Mutating a minibinder against a pentapeptide repeat-containing protein from Bacteroidota

Target sequence: MTSIYDTGFRNAAFKNCKILGVDFTRCNKYMFSFSFDNCIMDYCTFYGTKLKKTKFLQCSLKEVDFSETDLTSALFTKSDLTGAVFSKTLLEKADFKSATNISIDPEFNTLKKAKFSAFQLEGLLLKYQLDIQYDN

Starting binder: GPEPILEVDLPDGSSERMPPDDPDAILRVLAEPPSVEGILALPTRDGEEVVIRVRVYVDLEREEIVYEAIEN

Structure prediction before any mutation:
């Protein structure tokens, strides 16, 4: 059997899983990346983990703790981030363009080149309690 | 607290427990069958566990080990 370092099988994908409240802080010993497709992952914690380029595709991520997580270049495609916590989180180049319900304080997170649609930008300003009017 | 555990059903009718993040162990049991079924147990934040039934297989194009939930 070829070593996993020779084959590249160091990536894990979870599909259609309902895994509420999981503590992922003790995972990732042997794998370098994860992806989650159509998973319900509400209340999980990734505190302090390295999740560069992790894909969250069509996931429910309600109240997930992403504090002190490296999410550089992560994707949150069509994923619901209601109540998800981002504190001291590395989000450079992270893609939120189709995510919903974001709430991320730019003063406590690294957002250089993070991707948003224009309507999501209010999620970066929630602490100011703005009355935002969109022309229609 | 509890550790993440994958318990796979082997072709001979026995079961084997392994860490779900150990690709060498998983790839060994996938040497003959294209997939195995098993139980994935993951620790929760409150010190309990969540348990799901999964099919485990390899996606060669993406070089991923896949854990896909199945109906009971």
């Amino acid at each position: 059997m070829t070593s996993i370092y020779d084959t590249g099988f160091r990536n894990a994908a979870f599909k259609n899983c309902k895994i509420l409240g999981v503590d992922f802080t003790r995972c990732n010993k042997y794998m370098f990346s994860f992806s989650f497709d159509n998973c319900i992952m509400d209340y999980c914690t990734f505190y302090g983990t390295k999740l560069k380029k992790t894909k969250f595709l069509q996931c429910s991520l309600k109240e997930v703790d992403f504090s002190e997580t490296d999410l550089t270049s992560a994707l949150f495609t069509k994923s619901d981030l209601t109540g998800a916590v981002f504190s001291k989180t590395l989000l450079e180049k992270a893609d939120f363009k189709s995510a919903t319900n974001i709430s991320i304080d730019p003063e406590f997170n690294t957002l250089k080149k993070a991707k948003f649609s224009a309507f999501q930008l209010e999620g970066l300003l929630l602490k100011y309690q703005l009355d935002i009017q969109y022309d229609n | 607290g509890p550790e993440p555990i994958l318990e796979v059903d082997l072709p001979d009718g026995s079961s084997e427990r392994m860490p779900p993040d150990d690709p060498d162990a998983i790839l060994r049991v996938l040497a003959e069958p294209p997939s195995v079924e098993g139980i994935l147990a993951l620790p929760t934040r409150d010190g309990e566990e969540v348990v799901i039934r999964v099919r485990v297989y390899v996606d060669l194009e993406r070089e991923e080990i896949v854990y896909e939930a199945i109906e009971n």

All the structures here are predicted, and every verdict on binding is computed from their interfaces rather than measured.

1. The first mutant is Arg45→Asp + Asp59→Gly + Glu64→Leu. The binder's Arg45 hydrogen-bonds to the target backbone at Gly21 and Tyr43 and lies against Asp23, Cys44 and Thr45. Its Asp59 grazes target Phe9, and its Glu64 rests on target Asn11 and Ala13. In this mutant the predicted interaction is greatly weakened, with no reliable placement of the binder. I suspect position 45, where a short acid replaces a long, well-connected side chain beside the target's own aspartate, but the mutations are not separated.

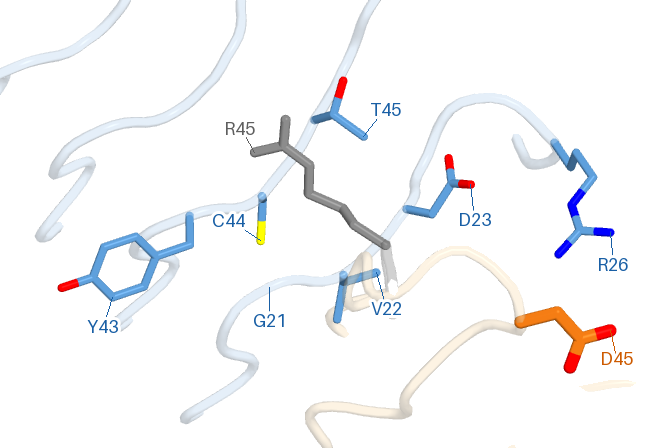
Arg45→Asp laid onto the earlier design's pose near target Gly21, Asp23 and Tyr43, with the old side chain gray, the new one orange and target residues blue. In every panel, a dashed line is a polar contact in that particular model; the text counts only contacts that most of the models share.

2. Gly1→Ser alters the binder's first residue, which only brushes target Arg26. With this mutation, the modelled complex holds about as before. The serine hydrogen-bonds to Arg26, but a bond from a presumably mobile terminus may be worth little. The starting design stays.

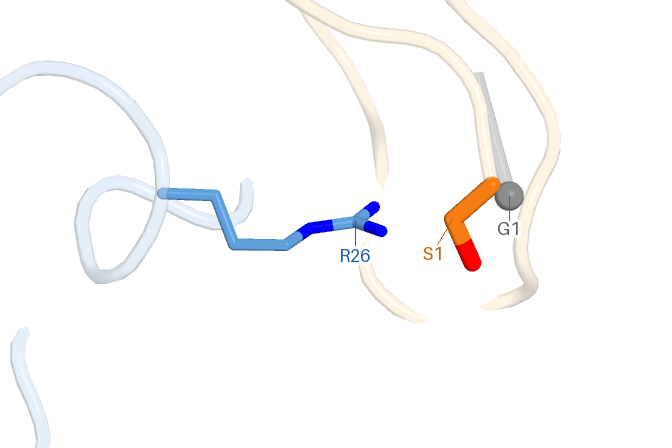
Gly1→Ser beside target Arg26.

3. Ile26→Val + Glu64→Ser pairs a helix residue that has no steady target contact with the strand residue lying on target Asn11 and Ala13. The pair is predicted to help binding, and both mutations are carried forward. Ser64 keeps the Asn11 contact and gives up Ala13, while Val26 stays off the interface. A small side chain may sit more easily against Asn11, though the valine could equally be adjusting the binder's core.

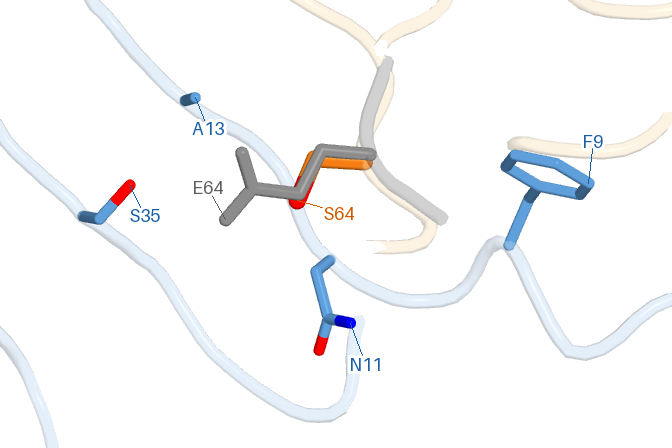
Glu64→Ser with target Phe9, Asn11 and Ala13.

4. Ile65→Met changes a binder residue whose backbone pairs with target Asn11 and Ala13 and whose side chain meets target Met31. The computed effect on binding is unfavorable. The backbone bonds survive, but the Met31 contact goes, and binder Asp21 and Asp22 lose their hold on target Lys29 and Tyr30. Isoleucine's branched shape suits a strand and probably fills this spot better than flexible methionine does.

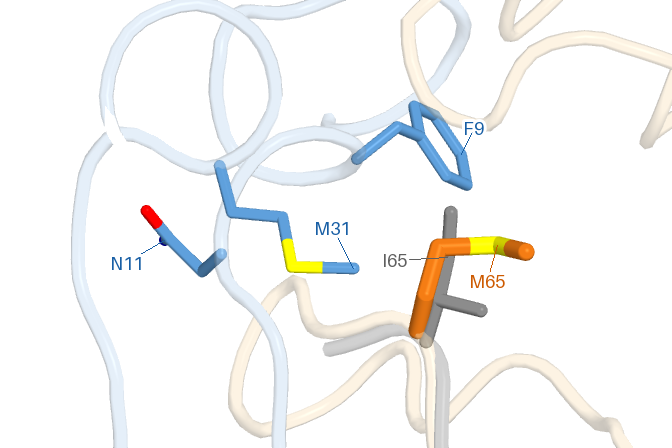
Ile65→Met with target Phe9, Asn11 and Met31.

5. In Ile39→Leu + Ser64→Ala, the isoleucine has no lasting target contact and the serine sits against target Asn11. The prediction amounts to a neutral change, and neither mutation is kept. Leu39 stays clear of the target and Ala64 still meets Asn11, so the serine hydroxyl looks dispensable.

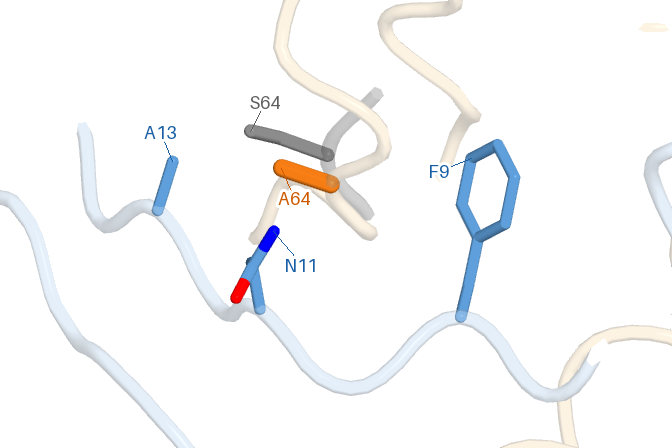
Ser64→Ala with target Phe9, Asn11 and Ala13.

6. Tyr57→His + Leu60→Ala + Ser64→Ile replaces binder residues that respectively skim target Lys15, lean on Phe9 and touch Asn11. Here the modelled interaction is weakened. His57 and Ala60 have no steady contacts, while Ile64 spreads across target Asn11, Ala12 and Ala13. That wider coverage evidently does not rescue the mutant, though any of the three mutations could carry the cost.

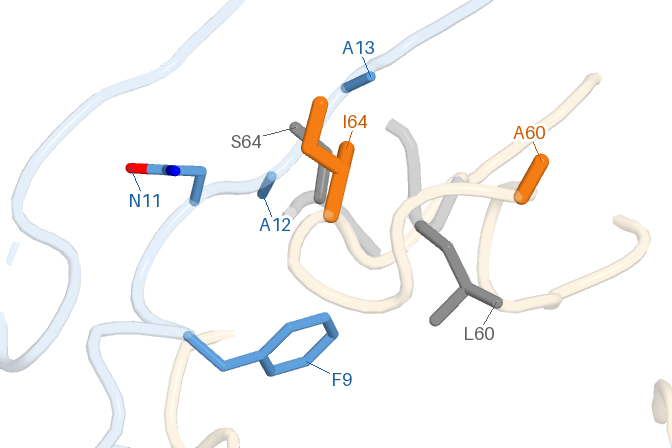
Ser64→Ile and Leu60→Ala with target Phe9, Asn11, Ala12 and Ala13.

7. Next is Gly1→Ser + Glu3→Asp + Val66→Asp. In the best design so far, Gly1 and Glu3 hold target Arg26 by a backbone hydrogen bond and a salt bridge, and Val66 lightly touches target Ala13 and Lys15. Owing to these mutations, the predicted complex weakens sharply. Yet the Arg26 links persist, Asp3 adds a hydrogen bond to target Tyr30, and Asp66 lies on Ala13, while the binder's 21–23 segment shifts its contacts. Aspartate is a poor strand former, so my guess is that Asp66 unsettles the strand that pairs with the target.

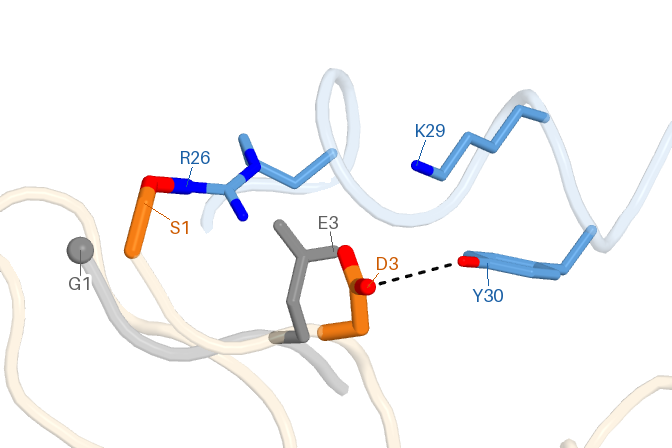
Glu3→Asp and Gly1→Ser with target Arg26, Lys29 and Tyr30.

8. In Pro23→Phe + Ser64→Arg + Ile65→His, the proline starts out against target Tyr30 and Met31, the serine against Asn11, and the isoleucine against Met31. The combination appears to hurt binding in the model. Phe23 makes no steady contact, Arg64 extends to target Ala13, and His65 keeps its backbone bonds but trades Met31 for Phe9. Losing both the proline's and the isoleucine's contact with Met31 is a plausible cause.

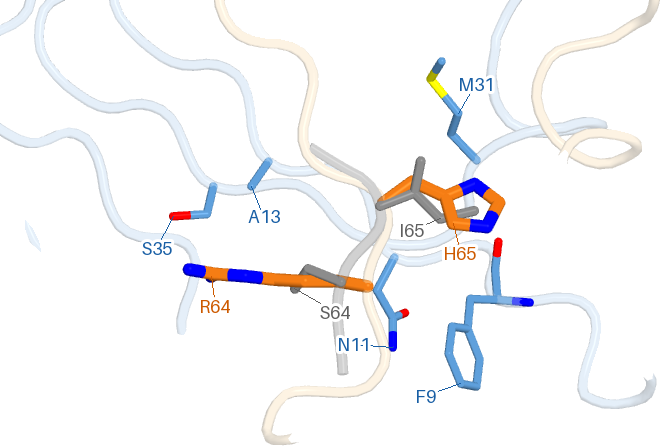
Ile65→His and Ser64→Arg with target Phe9, Asn11, Ala13 and Met31.

9. Tyr57→Lys replaces a binder strand residue that only grazes target Lys15. Its predicted effect on binding is unfavorable. Lys57 has no steady target contact, and farther away binder Asp22 and Pro23 slip off target Tyr30. A new positive charge near Lys15 may be unwelcome, but the contacts do not establish that.

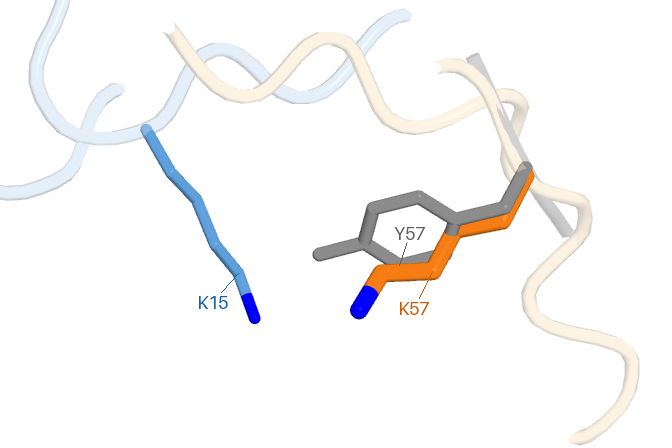
Tyr57→Lys near target Lys15.

10. Asp24→Thr + Ile65→Ser + Glu68→Pro comes next. Binder Asp24 brushes target Ile4, Tyr5 and Thr7, Ile65 pairs with the target strand and meets Met31, and Glu68 lies along target Lys15 and hydrogen-bonds to Asn16. The computed result is a large setback, with no trustworthy model of the complex. Proline lacks an amide hydrogen and fits strands badly, and serine removes the hydrophobic bulk at 65, so either could undermine the pairing.

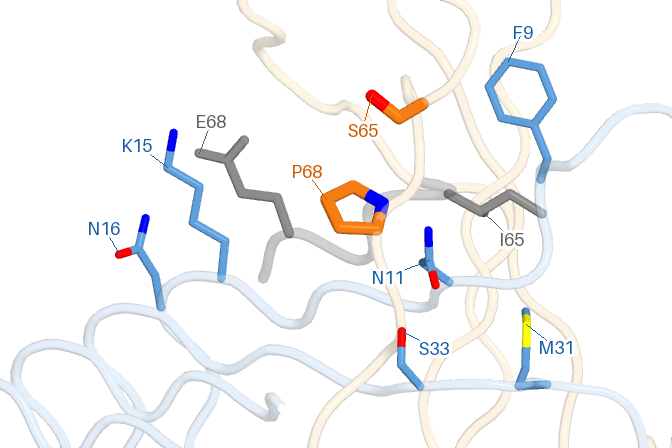
Ile65→Ser and Glu68→Pro laid onto the earlier design's pose near target Asn11, Lys15, Asn16 and Met31.

11. Glu3→Gln + Pro20→Gly + Glu68→Asn alters the binder's salt bridge to target Arg26, a glancing contact with Met31, and the residue facing Lys15 and Asn16. In this mutant the predicted interaction is preserved, and the best design so far stands. Gln3 only brushes Arg26 and Gly20 loses touch, but Asn68 does what the glutamate did. Neither negative charge seems essential.

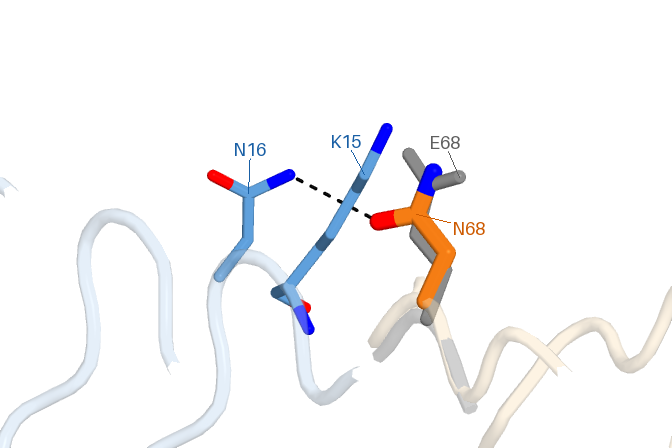
Glu68→Asn with target Lys15 and Asn16.

12. Leu60→Ile + Ile65→Glu changes the binder side chains resting on target Phe9 and Met31, respectively. With these mutations, the modelled complex weakens. Ile60 leaves Phe9 and just reaches target Met1. Glu65 keeps the backbone pairing and hydrogen-bonds to target Tyr5, but loses Met31. A charge is probably a poor substitute in these hydrophobic surroundings, although position 60 may share the blame.

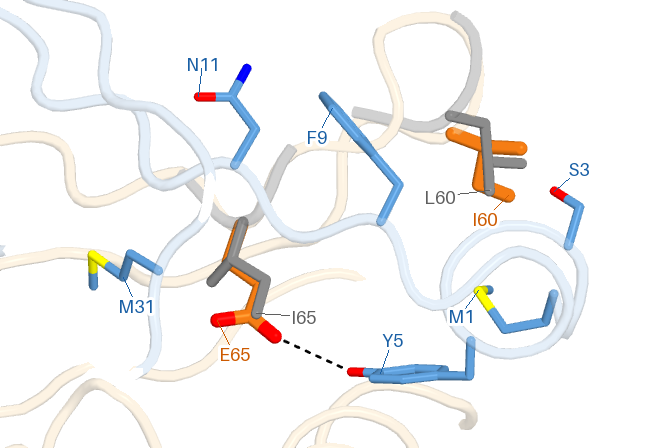
Ile65→Glu and Leu60→Ile with target Met1, Tyr5, Phe9 and Met31.

13. Glu3→Arg + Pro23→Lys + Leu60→Ala replaces the binder's partners for target Arg26, for Tyr30 and Met31, and for Phe9. Together they seem not to matter for predicted binding, and none is kept. Arg3 disengages and Ala60 hardly reaches Phe9. Lys23 lies on Phe9 and hydrogen-bonds to the target backbone at Tyr5, though it comes close to the like charge of target Arg10. Gains may be offsetting losses, but Ala60 can be tolerated, which cautions against blaming it alone for mutant 6.

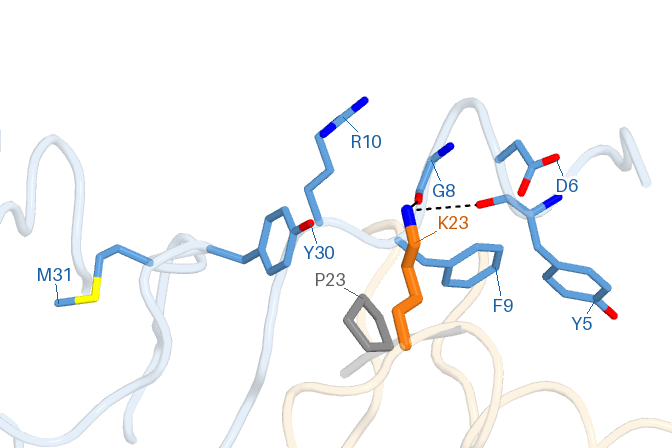
Pro23→Lys with target Tyr5, Phe9, Arg10, Tyr30 and Met31.

14. Ala31→Glu changes a position in the binder's helix with no steady target contact. The computed effect on binding is favorable, and this becomes the best design so far. Glu31 makes no steady contact in this model either, so the contacts leave the gain unexplained.

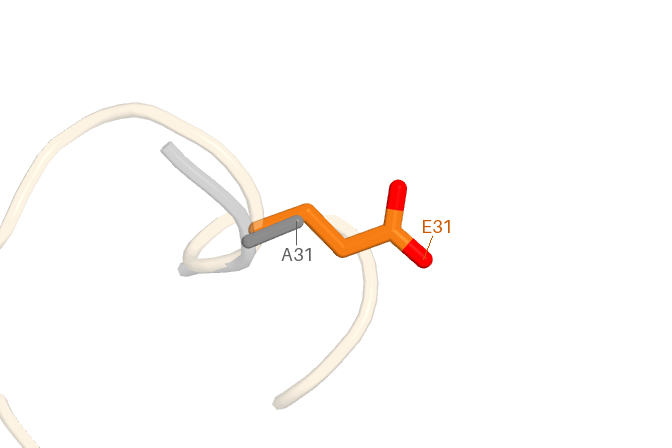
Ala31→Glu, with no target residue close enough to be drawn.

15. In Ser15→Thr + Pro33→His + Tyr67→Phe, only the tyrosine engages the target, lying on Ala12 and Phe14 and pairing its backbone with Ala13 and Lys15. The prediction is an improvement, and all three mutations are carried forward. Phe67 makes the same contacts, Thr15 and His33 stay off the interface, and binder Asp24 gains a salt bridge to target Arg10. Phenylalanine suits that nonpolar patch, but the benefit could as well come from subtle changes in the binder's fold.

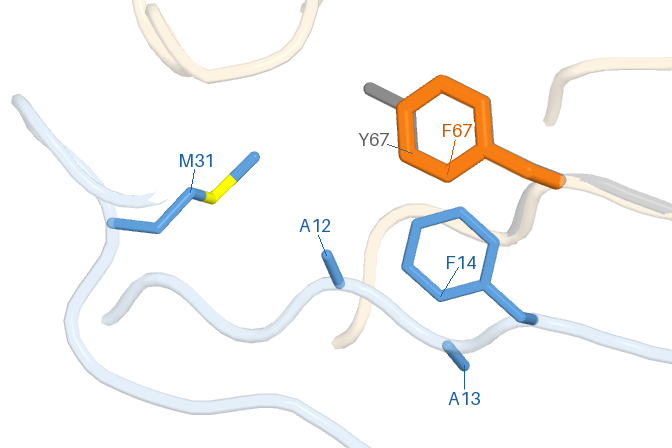
Tyr67→Phe with target Ala12, Ala13, Phe14 and Met31.

16. Glu3→Met + Asp24→Asn + Glu63→Asp changes the binder's salt-bridge partners for target Arg26 and Arg10, and a residue lying on target Phe9. In this mutant the modelled interaction is preserved, and the best design so far is retained. Both bridges go, while Asp63 keeps Phe9 and adds a backbone hydrogen bond to target Asn11. Unless that compensates, the bridges contribute little, and the one to Arg10 is a doubtful explanation for the previous gain.

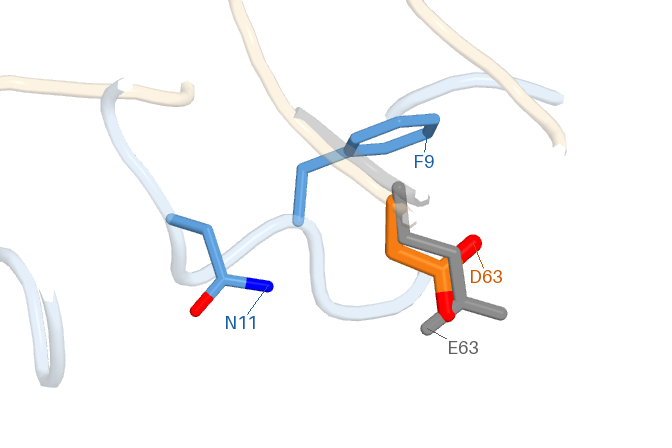
Glu63→Asp with target Phe9 and Asn11.

17. In Pro2→Gln + Arg62→Tyr, the proline's backbone hydrogen-bonds to target Arg26, and the arginine has no steady contact. With this pair, the predicted complex holds much as before, and neither is kept. Gln2 now only skims Arg26, and Tyr62 brushes target Asn11 and Lys55. Both positions appear peripheral.

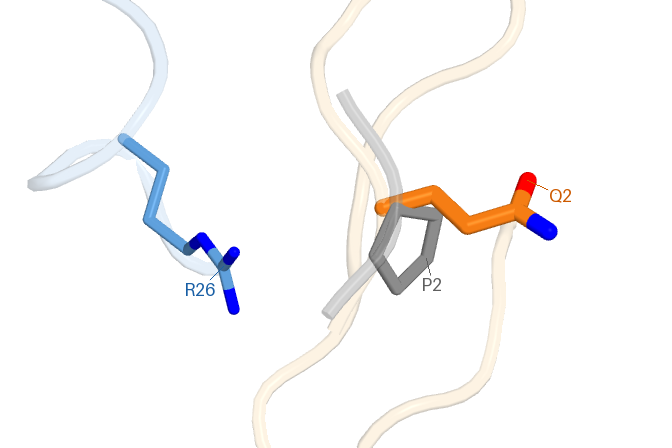
Pro2→Gln beside target Arg26.

18. Tyr57→Asp + Arg62→Ile + Glu63→Ser replaces a binder residue grazing target Lys15, one with no steady contact, and one resting on target Phe9. The set seems to make no difference to computed binding and is not adopted. Asp57 and Ile62 stay off the target, and Ser63 lightly touches Phe9 and Asn11. So the ring at 57 is not indispensable, and the cost of Lys57 may reflect its charge, though the surrounding sequence differs here.

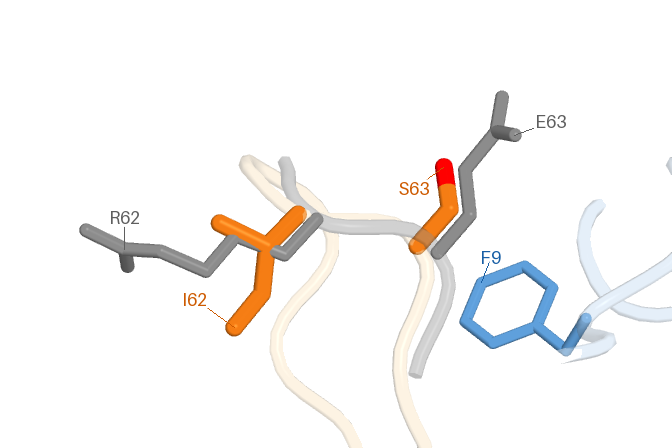
Glu63→Ser and Arg62→Ile with target Phe9.

19. Glu63→Gly + Phe67→Tyr removes a side chain lying on target Phe9 and restores the hydroxyl to the ring on target Ala12 and Phe14. The predicted effect on binding is essentially nil, and the mutant is not kept. Gly63 only grazes target Phe9, Arg10 and Asn11, and Tyr67 reproduces the phenylalanine's contacts. Either ring seems to serve, which argues against crediting Phe67 alone for mutant 15.

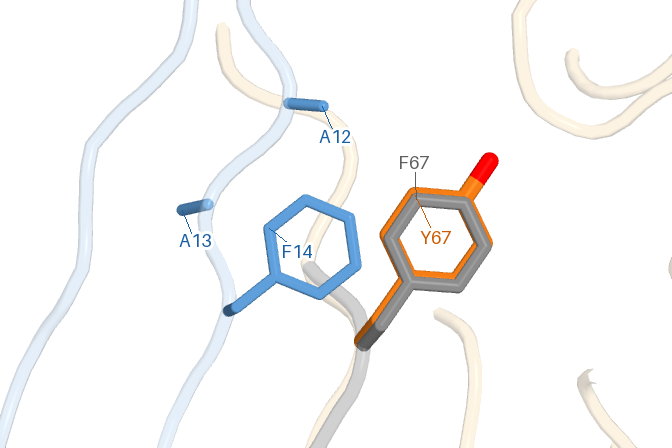
Phe67→Tyr with target Ala12, Ala13 and Phe14.

The best design overall is mutant 15, which carries Ser15→Thr + Ile26→Val + Ala31→Glu + Pro33→His + Glu64→Ser + Tyr67→Phe and is predicted to bind far better than the start. In its confidently modelled interface, Ser64 hydrogen-bonds to target Asn11, and Glu31 now lies against target Tyr5.

Final binder: GPEPILEVDLPDGSTERMPPDDPDAVLRVLEEHPSVEGILALPTRDGEEVVIRVRVYVDLERESIVFEAIEN

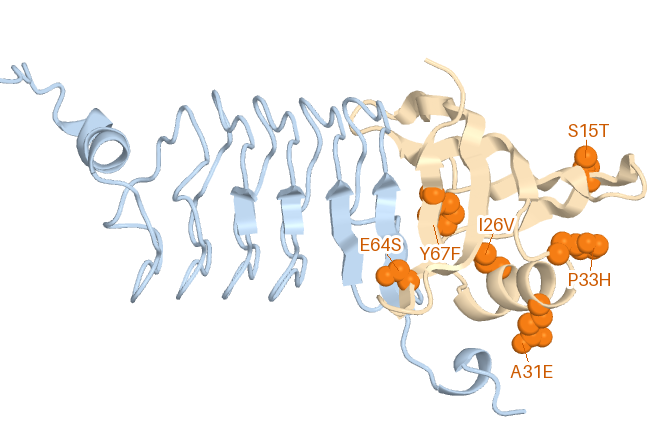
The whole final complex, with the target pale blue, the binder pale orange and the side chains that differ from the start as orange spheres.

Against this target, the predictions favor a binder strand that pairs through the backbones of residues 65, 67 and 69 with target Asn11, Ala13 and Lys15. That strand does best with isoleucine at 65, an aromatic ring at 67 over target Ala12 and Phe14, and a small residue at 64 beside Asn11. Isoleucine at 65 has the firmest support, since even methionine alone is predicted to weaken binding.

A second anchor is the backbone pairing of binder Pro43 and Arg45 with target Asp23 and Gly21. Arginine is the safer choice at 45, although its replacement was tested only in combination. Between the anchors, binder Leu40, Leu42, Val50 and Ile52 cover target Phe14, Cys17, Ile19 and Val22. They were never mutated, so the case for hydrophobic side chains there rests on the models alone.

The predictions argue against lysine at binder position 57 and, less cleanly because other mutations came with them, against aspartate at 45 or 66, proline at 68, polar residues at 65 and bulky ones at 64. They are largely indifferent to positions 62 and 63 and to the salt bridges with target Arg26 and Arg10. They also favor exploring the binder's helix, where glutamate at 31 improves predicted binding without an obvious new contact to account for it.